The target was a glycosyltransferase family 28 C-terminal domain protein from Bacillota.

Target sequence: MIMVISGSQKFQFDRLLKYIDELIEERIIKTEVRAQTGYSTYMPKGYQFKNFFEREELNNLISEAEIIISHGGTGAIVNSLKQGKKVIGIPRQAKFGEHVDDHQEQIIGNFEESQFISAAHNKEELKQALLTIDKKCFDPFISNNDIFLIQLKKYIS

Starting minibinder sequence: FNIYKVRKVFFNIRMLLPDNEEVRDLIEEVEENADPDPEKMEEKYIKLAEKIIKIAEKMLKKEKNPKRREVLKLILKYLKKLAQ

Modelled complex:
Amino acid sequence: MIMVISGSQKFQFDRLLKYIDELIEERIIKTEVRAQTGYSTYMPKGYQFKNFFEREELNNLISEAEIIISHGGTGAIVNSLKQGKKVIGIPRQAKFGEHVDDHQEQIIGNFEESQFISAAHNKEELKQALLTIDKKCFDPFISNNDIFLIQLKKYIS
Amino acid sequence: FNIYKVRKVFFNIRMLLPDNEEVRDLIEEVEENADPDPEKMEEKYIKLAEKIIKIAEKMLKKEKNPKRREVLKLILKYLKKLAQ
């Protein structure tokens, strides 16, 4: 199963949900998909969805998933990584009306730079991430890791 | 004020204090409620720093583990500089 988390921000993320339907039609996604659609107005055609899940329900879906496709919310990504899931992050972009600025690109970039997730910014990148994710090795996500302390020391000077 | 650098610092603070729900919620709220006005974003990050300073000072008074004390002291050093 693939779990798609578009987030609960008061902005649509229809672009992500459309990519998922297209990738199902193209037979790139061959497994079951479940999605949190939030405030999006696009109605998925090829997969089950709900606009909002209760915390426990969402945690159970993440637990059942093999792959998480998530917007650039730090909370959603960390929760998925703590459960040992492979994550593809796709940032909301202001040019598509998905948020007020592009800060999610930086959040996803920080996780990718740390080698915790794959990033995808468009449909083709999402396709390639999906085709290669089984063979991808990610660094383990360990809370309170010395790598974050080293990075913080770098910015103090 | 370099917003890219500041966001990276708060990313690292979030990861260094992973079990502090108050710090988590404060950082995630700023991320989710971004403002296109750079001056308002700077103000949001300065206020965030002020709130986390108070939390980290309280944690430091109770913390006895030398490594965790070092983490809190570094967080405080940067955030106090940012809030000046």

All structures and outcomes described here were computed from models of the binding interface, and none was measured.

The first variant changed Arg7 to Ala in the binder's first helix, and predicted binding was reduced. The arginine had formed a salt bridge with target Asp101 and lain against His103 and Gln106, whereas alanine only grazed Gln106. Elsewhere, binder Glu28 lost its hydrogen bond to the backbone of target Gly75, and binder Leu74 lost contact with target Leu149. Arginine offers a long stem for packing and a positive tip for pairing with an acid, and removing both probably accounted for the decline. The starting design remained the current lead.

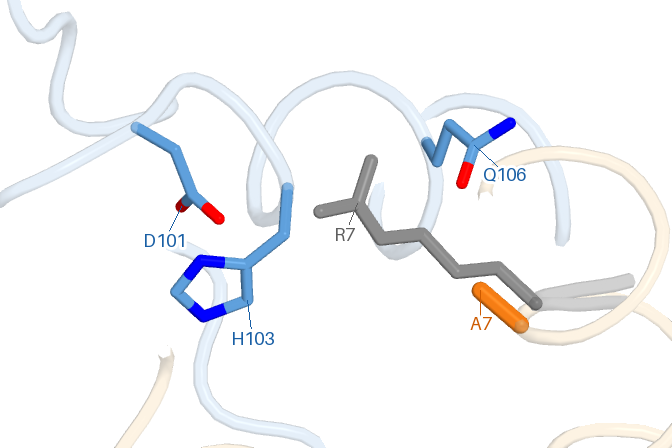
Binder Arg7 to Ala beside target Asp101, His103 and Gln106, with the old side chain in gray, the new one in orange and the target's residues in blue. The close-ups each come from a single predicted structure, whose polar contacts are dashed; the text goes by what most predictions agree on, which may be fewer bonds.

Replacing Phe11 with Ala, one turn further along the same helix, also ranked worse. The phenyl ring had rested against target Asn110, Phe111 and Phe148. With alanine, the binder could not be placed on the target with confidence, so no new contacts could be assigned. A methyl group cannot cover two aromatic neighbours as a ring can, which suggested that position 11 was a hydrophobic anchor. The replacement was discarded.

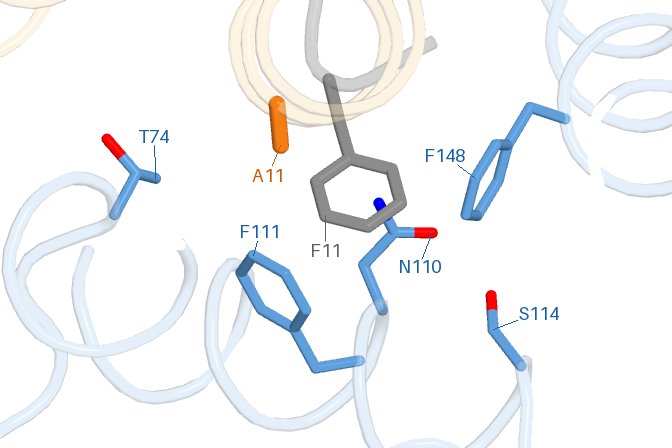
Binder Phe11 to Ala, shown with target Asn110, Phe111 and Phe148.

Phe11 to Trp was predicted to improve binding by a large margin. Tryptophan met the same target residues as phenylalanine, namely Asn110, Phe111 and Phe148, so the identity of its partners did not explain the gain. Its broader indole ring may have filled the site more completely. The surrounding contacts also shifted: binder Lys8 came to lie against target Asn110, binder Val9 reached target Leu152, and binder Glu31 gained a hydrogen bond to the backbone of target Thr74, while the bond from binder Glu28 to target Gly75 disappeared. This variant became the current lead.

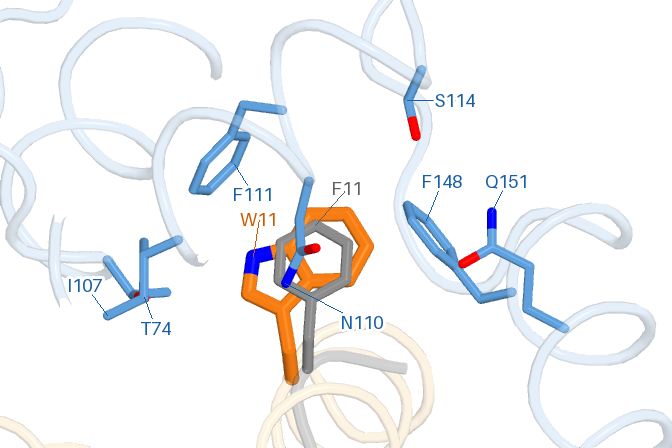
Binder Phe11 to Trp among target Thr74, Ile107, Asn110, Phe111 and Phe148.

In the loop after the binder's second helix, Ala34 to Asp was strongly disfavored by the calculation. Alanine had sat at the edge of contact with target His99, Val100, Asp101 and His103. Aspartate pressed against Asp101 and His103, bringing its negative charge close to that of Asp101, and a backbone hydrogen bond between binder Met15 and target Asn144 was lost. Repulsion between the carboxylates was the likeliest cause, and it would have outweighed any benefit from closer packing. Ala34 stayed in the current lead.

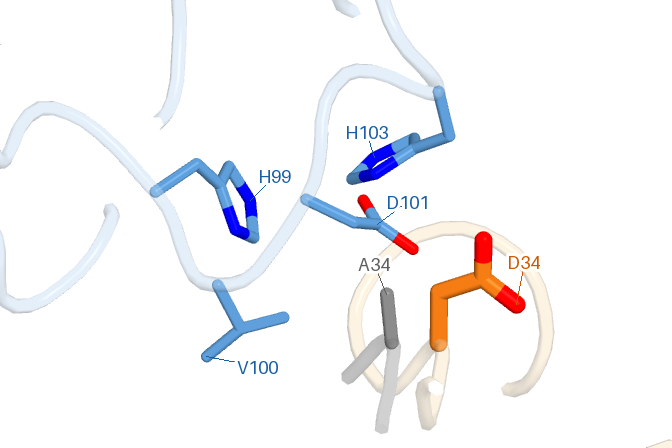
Binder Ala34 to Asp next to target His99, Val100, Asp101 and His103.

When Glu32 in the second helix was changed to Gln, predicted binding was weaker. Both side chains made only marginal contact with target Gln9 and His99, and the contacts offered no explanation. Glutamine keeps nearly the shape of glutamate but lacks its charge, so a longer-range electrostatic effect was possible, though unproven. The replacement was not kept.

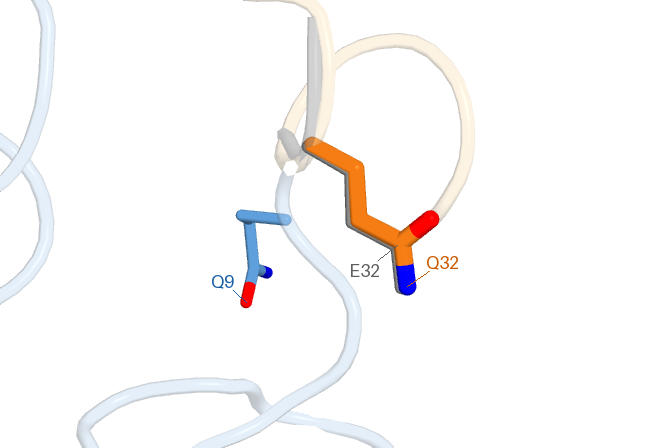
Binder Glu32 to Gln near target Gln9.

Ala34 to Pro ranked better than the current lead. Where alanine had merely brushed target His99, Val100, Asp101 and His103, proline packed against all of them. Binder Arg7 also gained contact with target Ile107, and binder Glu32 formed a backbone hydrogen bond with target His99. Proline adds a compact nonpolar ring and restricts the backbone, so it may have both filled the gap and steadied the loop. Unlike aspartate, it did so without placing a negative charge beside target Asp101. Pro34 joined Trp11 in the current lead.

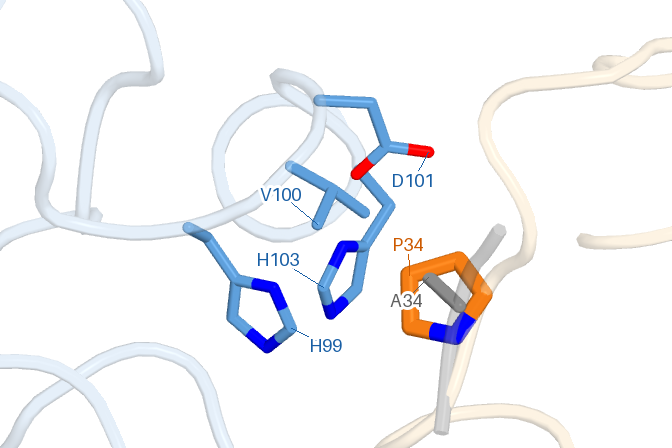
Binder Ala34 to Pro against target His99, Val100, Asp101 and His103.

With Glu70 to Leu, in the binder's fourth helix, predicted binding was essentially unchanged. The glutamate had formed a salt bridge with target Lys153, while leucine found no consistent partner on the target. A hydrogen bond from binder Lys5 to the backbone of target Tyr155 was lost as well. Salt bridges open to water often contribute little, because each charge is already well solvated when unpaired, and that may have been the case here. Glu70 was retained.

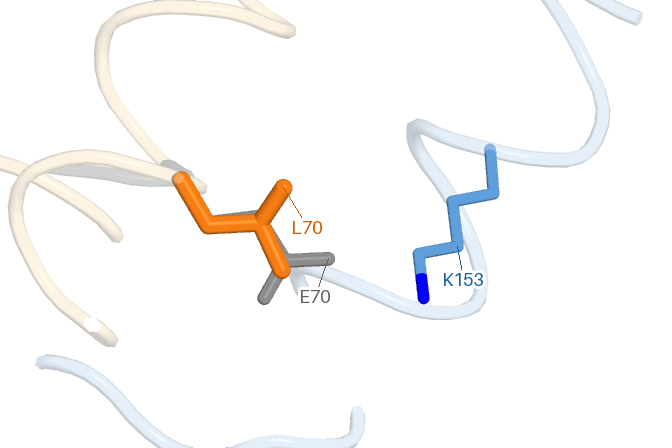
Binder Glu70 to Leu near target Lys153.

The calculation favored Pro18 to Glu, in the loop following the first helix. Proline had lain against target Ser143 and Asn144. Glutamate kept the contact with Ser143 and formed a salt bridge with target Lys82, a charge that proline could not complement. Binder Arg14 also settled against target Thr74, although the bridge from binder Glu70 to target Lys153 and the contact between binder Leu74 and target Leu149 were lost. The new charge pair was the most plausible source of the gain, and the current lead now carried Trp11, Glu18 and Pro34.

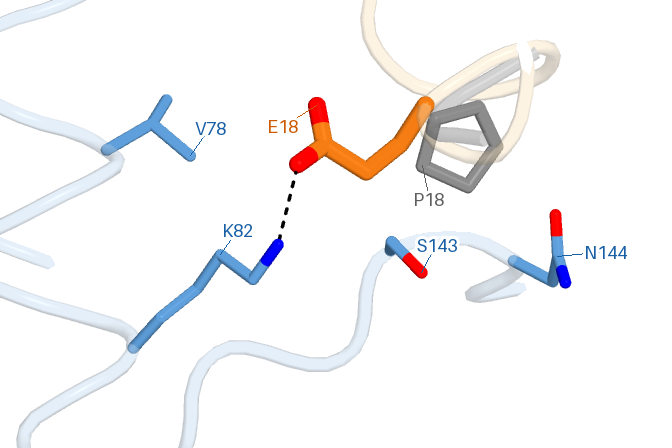
Binder Pro18 to Glu with target Val78, Lys82, Ser143 and Asn144.

Reversing that charge, by Glu18 to Lys, was predicted to impair binding. Lysine made a hydrogen bond to target Asn145 but gave up both the salt bridge with Lys82 and the packing against Ser143. In addition, binder Arg14 lost its contacts with target Thr74 and Val78, and binder Glu32 lost its backbone bond to target His99. A positive side chain would be expected to turn away from target Lys82, and the substitute hydrogen bond apparently did not compensate. The current lead kept Glu18.

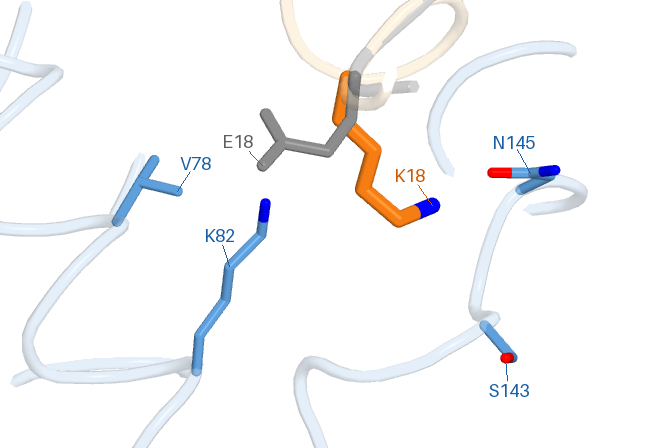
Binder Glu18 to Lys with target Val78, Lys82, Ser143 and Asn145.

Another charge reversal, Lys5 to Glu near the start of the first helix, ranked level with the current lead. Lysine had packed against target Tyr155 and donated a hydrogen bond to its backbone, and glutamate preserved only the packing. Binder Lys8 lost contact with that tyrosine, while binder Tyr78 gained it and binder Lys77 reached target Ile156. Neither the sign of the charge nor the hydrogen bond appeared to matter much, although the new contacts could have offset a small loss. The replacement was not carried forward.

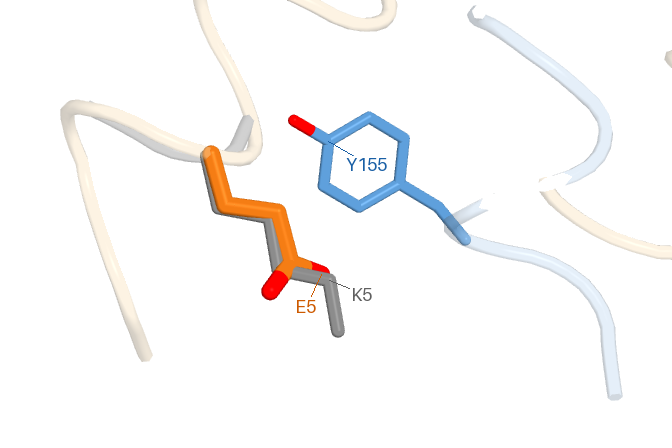
Binder Lys5 to Glu beside target Tyr155.

The reversion of Trp11 to Phe ranked worse. In the current lead, tryptophan spanned target Thr74, Ile107, Asn110, Phe111 and Phe148, whereas phenylalanine reached only Asn110 and Phe111. Binder Arg7 also lost its contact with target Ile107. Tryptophan was thus favored over phenylalanine both before and after the two loop replacements. Taken with the alanine result, this pointed to a site that rewarded a large aromatic surface, and Trp11 was retained.

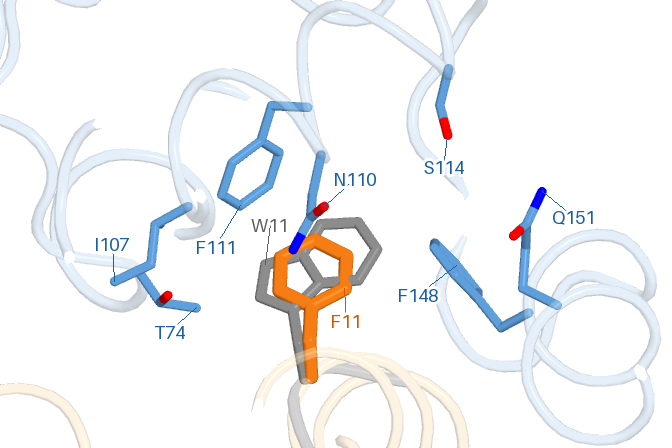
Binder Trp11 to Phe among target Thr74, Ile107, Asn110, Phe111 and Phe148.

Predicted binding was reduced by Glu31 to Leu in the second helix. Glutamate had hydrogen-bonded to both the side chain and the backbone of target Thr74, made a backbone hydrogen bond with His103 and packed against Ile107. Leucine, whose side chain cannot accept hydrogen bonds, only skimmed Thr74 and His103. Binder Arg14 lost contact with target Thr74 too. The neighbouring binder Glu32 moved in to touch target Gly73 and bond to the backbones of Thr74 and Gly75, which suggested that this patch attracted a carboxylate. That rearrangement did not make up the loss, and Glu31 was kept.

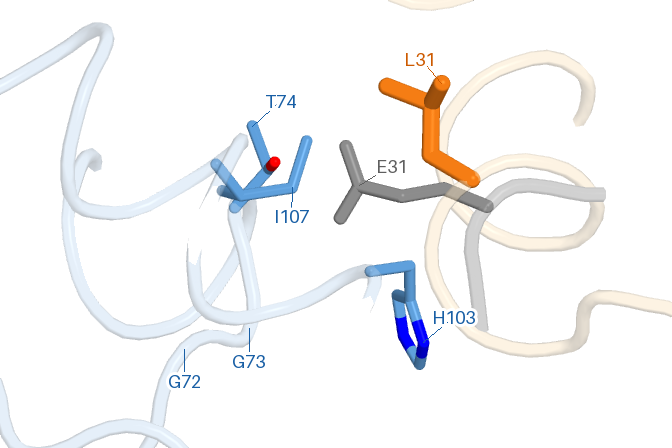
Binder Glu31 to Leu with target Gly73, Thr74, His103 and Ile107.

Asn12 to Leu, in the first helix, made no appreciable difference to predicted binding. Asparagine had packed against target Phe148, and leucine extended this contact to Gln151 and Leu152, as suited a nonpolar side chain beside a largely hydrophobic helix face. The salt bridge between binder Glu70 and target Lys153 returned. However, binder Arg14 lost contact with target Val78, and binder Glu32 lost its backbone bond to target His99. These changes may have cancelled, and the current lead kept Asn12.

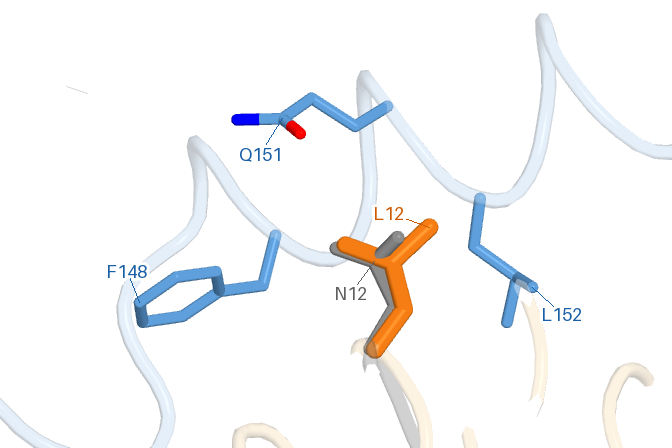
Binder Asn12 to Leu beside target Phe148, Gln151 and Leu152.

The calculation was likewise indifferent to Lys5 to Val. Valine still lay against target Tyr155 but could not supply the lysine's hydrogen bond to the backbone of that residue. Positive, negative and nonpolar side chains had all ranked alike here, and all had touched the tyrosine, so the position seemed to need at most some modest packing. Lys5 remained in place.

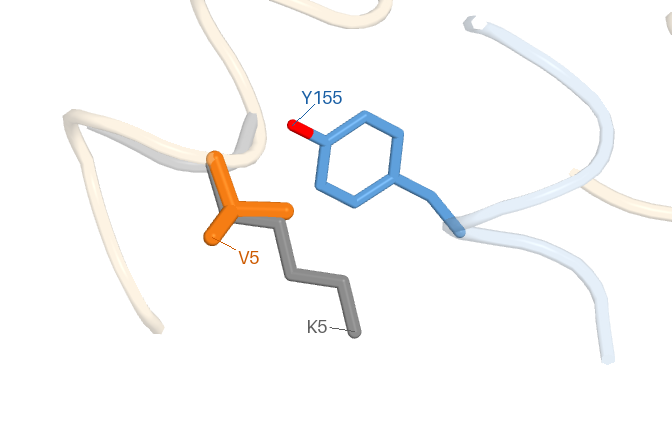
Binder Lys5 to Val beside target Tyr155.

Shortening Glu31 to Asp was disfavored by the calculation. Aspartate preserved the backbone hydrogen bond with target His103 but lost the bonds to Thr74 and the packing against Ile107. It carries the same charge as glutamate on a chain one methylene shorter, so it probably could not reach the threonine. Considered alongside leucine, the result implied that position 31 needed both a hydrogen-bond acceptor and enough length to deliver it. The current lead was unaltered.

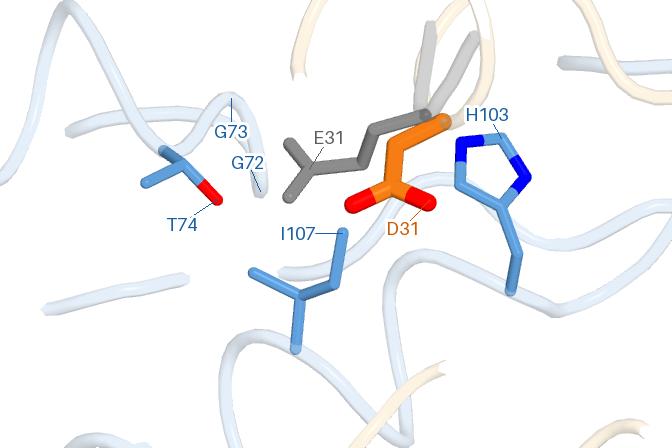
Binder Glu31 to Asp with target Gly73, Thr74, His103 and Ile107.

For Glu18 to Tyr, predicted binding was weaker. The ring packed against target Val78, Lys82 and Ser143 but, being uncharged, could not reproduce the salt bridge with Lys82. Binder Arg14 lost contact with target Val78, binder Glu31 lost its bond to the backbone of target Thr74, and binder Pro36 no longer touched target Val100. Glutamate had ranked above proline, lysine and tyrosine, which suggested that a complementary charge mattered more than bulk at this position. Glu18 was retained.

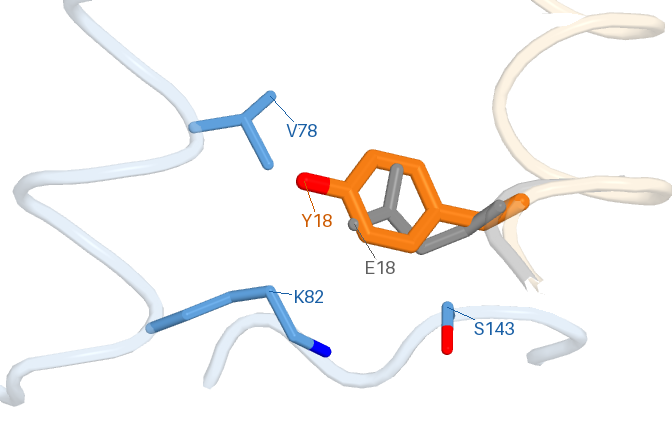
Binder Glu18 to Tyr against target Val78, Lys82 and Ser143.

Glu32 to Asp ranked about the same as the current lead. The backbone hydrogen bond with target His99 persisted, and binder Glu18 added a packing contact with target Lys82. Shortening was tolerated here, unlike at position 31, perhaps because the residue bonded through the main chain. The result was also consistent with a role for the negative charge that glutamine had removed, although glutamine had been tested in an earlier lead. The replacement was not adopted.

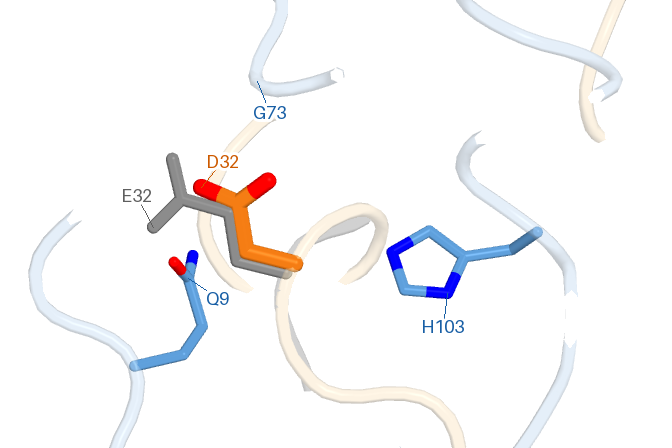
Binder Glu32 to Asp near target Gln9, Gly73 and His103.

The best design overall combined Phe11 to Trp, Pro18 to Glu and Ala34 to Pro. It ranked far better than the starting design, and its interface was predicted with confidence.

Final sequence: FNIYKVRKVFWNIRMLLEDNEEVRDLIEEVEENPDPDPEKMEEKYIKLAEKIIKIAEKMLKKEKNPKRREVLKLILKYLKKLAQ

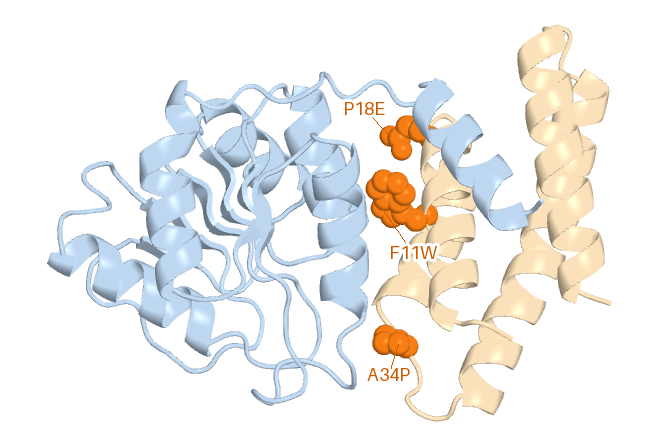
The whole final complex, with the target in pale blue, the binder in pale orange and the side chains that differ from the start as orange spheres.

Taken together, the predictions favored a binder with a large aromatic side chain at position 11, where tryptophan covered target Thr74, Ile107, Asn110, Phe111 and Phe148. Binder Val9, Ile13, Met15, Leu16, Val71, Leu74 and Tyr78 extended the modelled hydrophobic interface, chiefly along the target helix from Phe148 to Ile156, although none of them was varied. Around this core, the calculation favored arginine at position 7 opposite target Asp101, glutamate at 18 opposite target Lys82, and a full-length glutamate at 31 bonding to target Thr74. It also preferred proline at 34, against the target stretch from His99 to His103, and, more tentatively, an acid of either length at 32. Binder positions 5, 12 and 70 tolerated the replacements tried, without any predicted gain. The changes to avoid, according to the predictions, were a smaller side chain at 7 or 11, a positive or neutral aromatic residue at 18, a shorter or nonpolar residue at 31, loss of the charge at 32 and, above all, an acid at 34 beside target Asp101.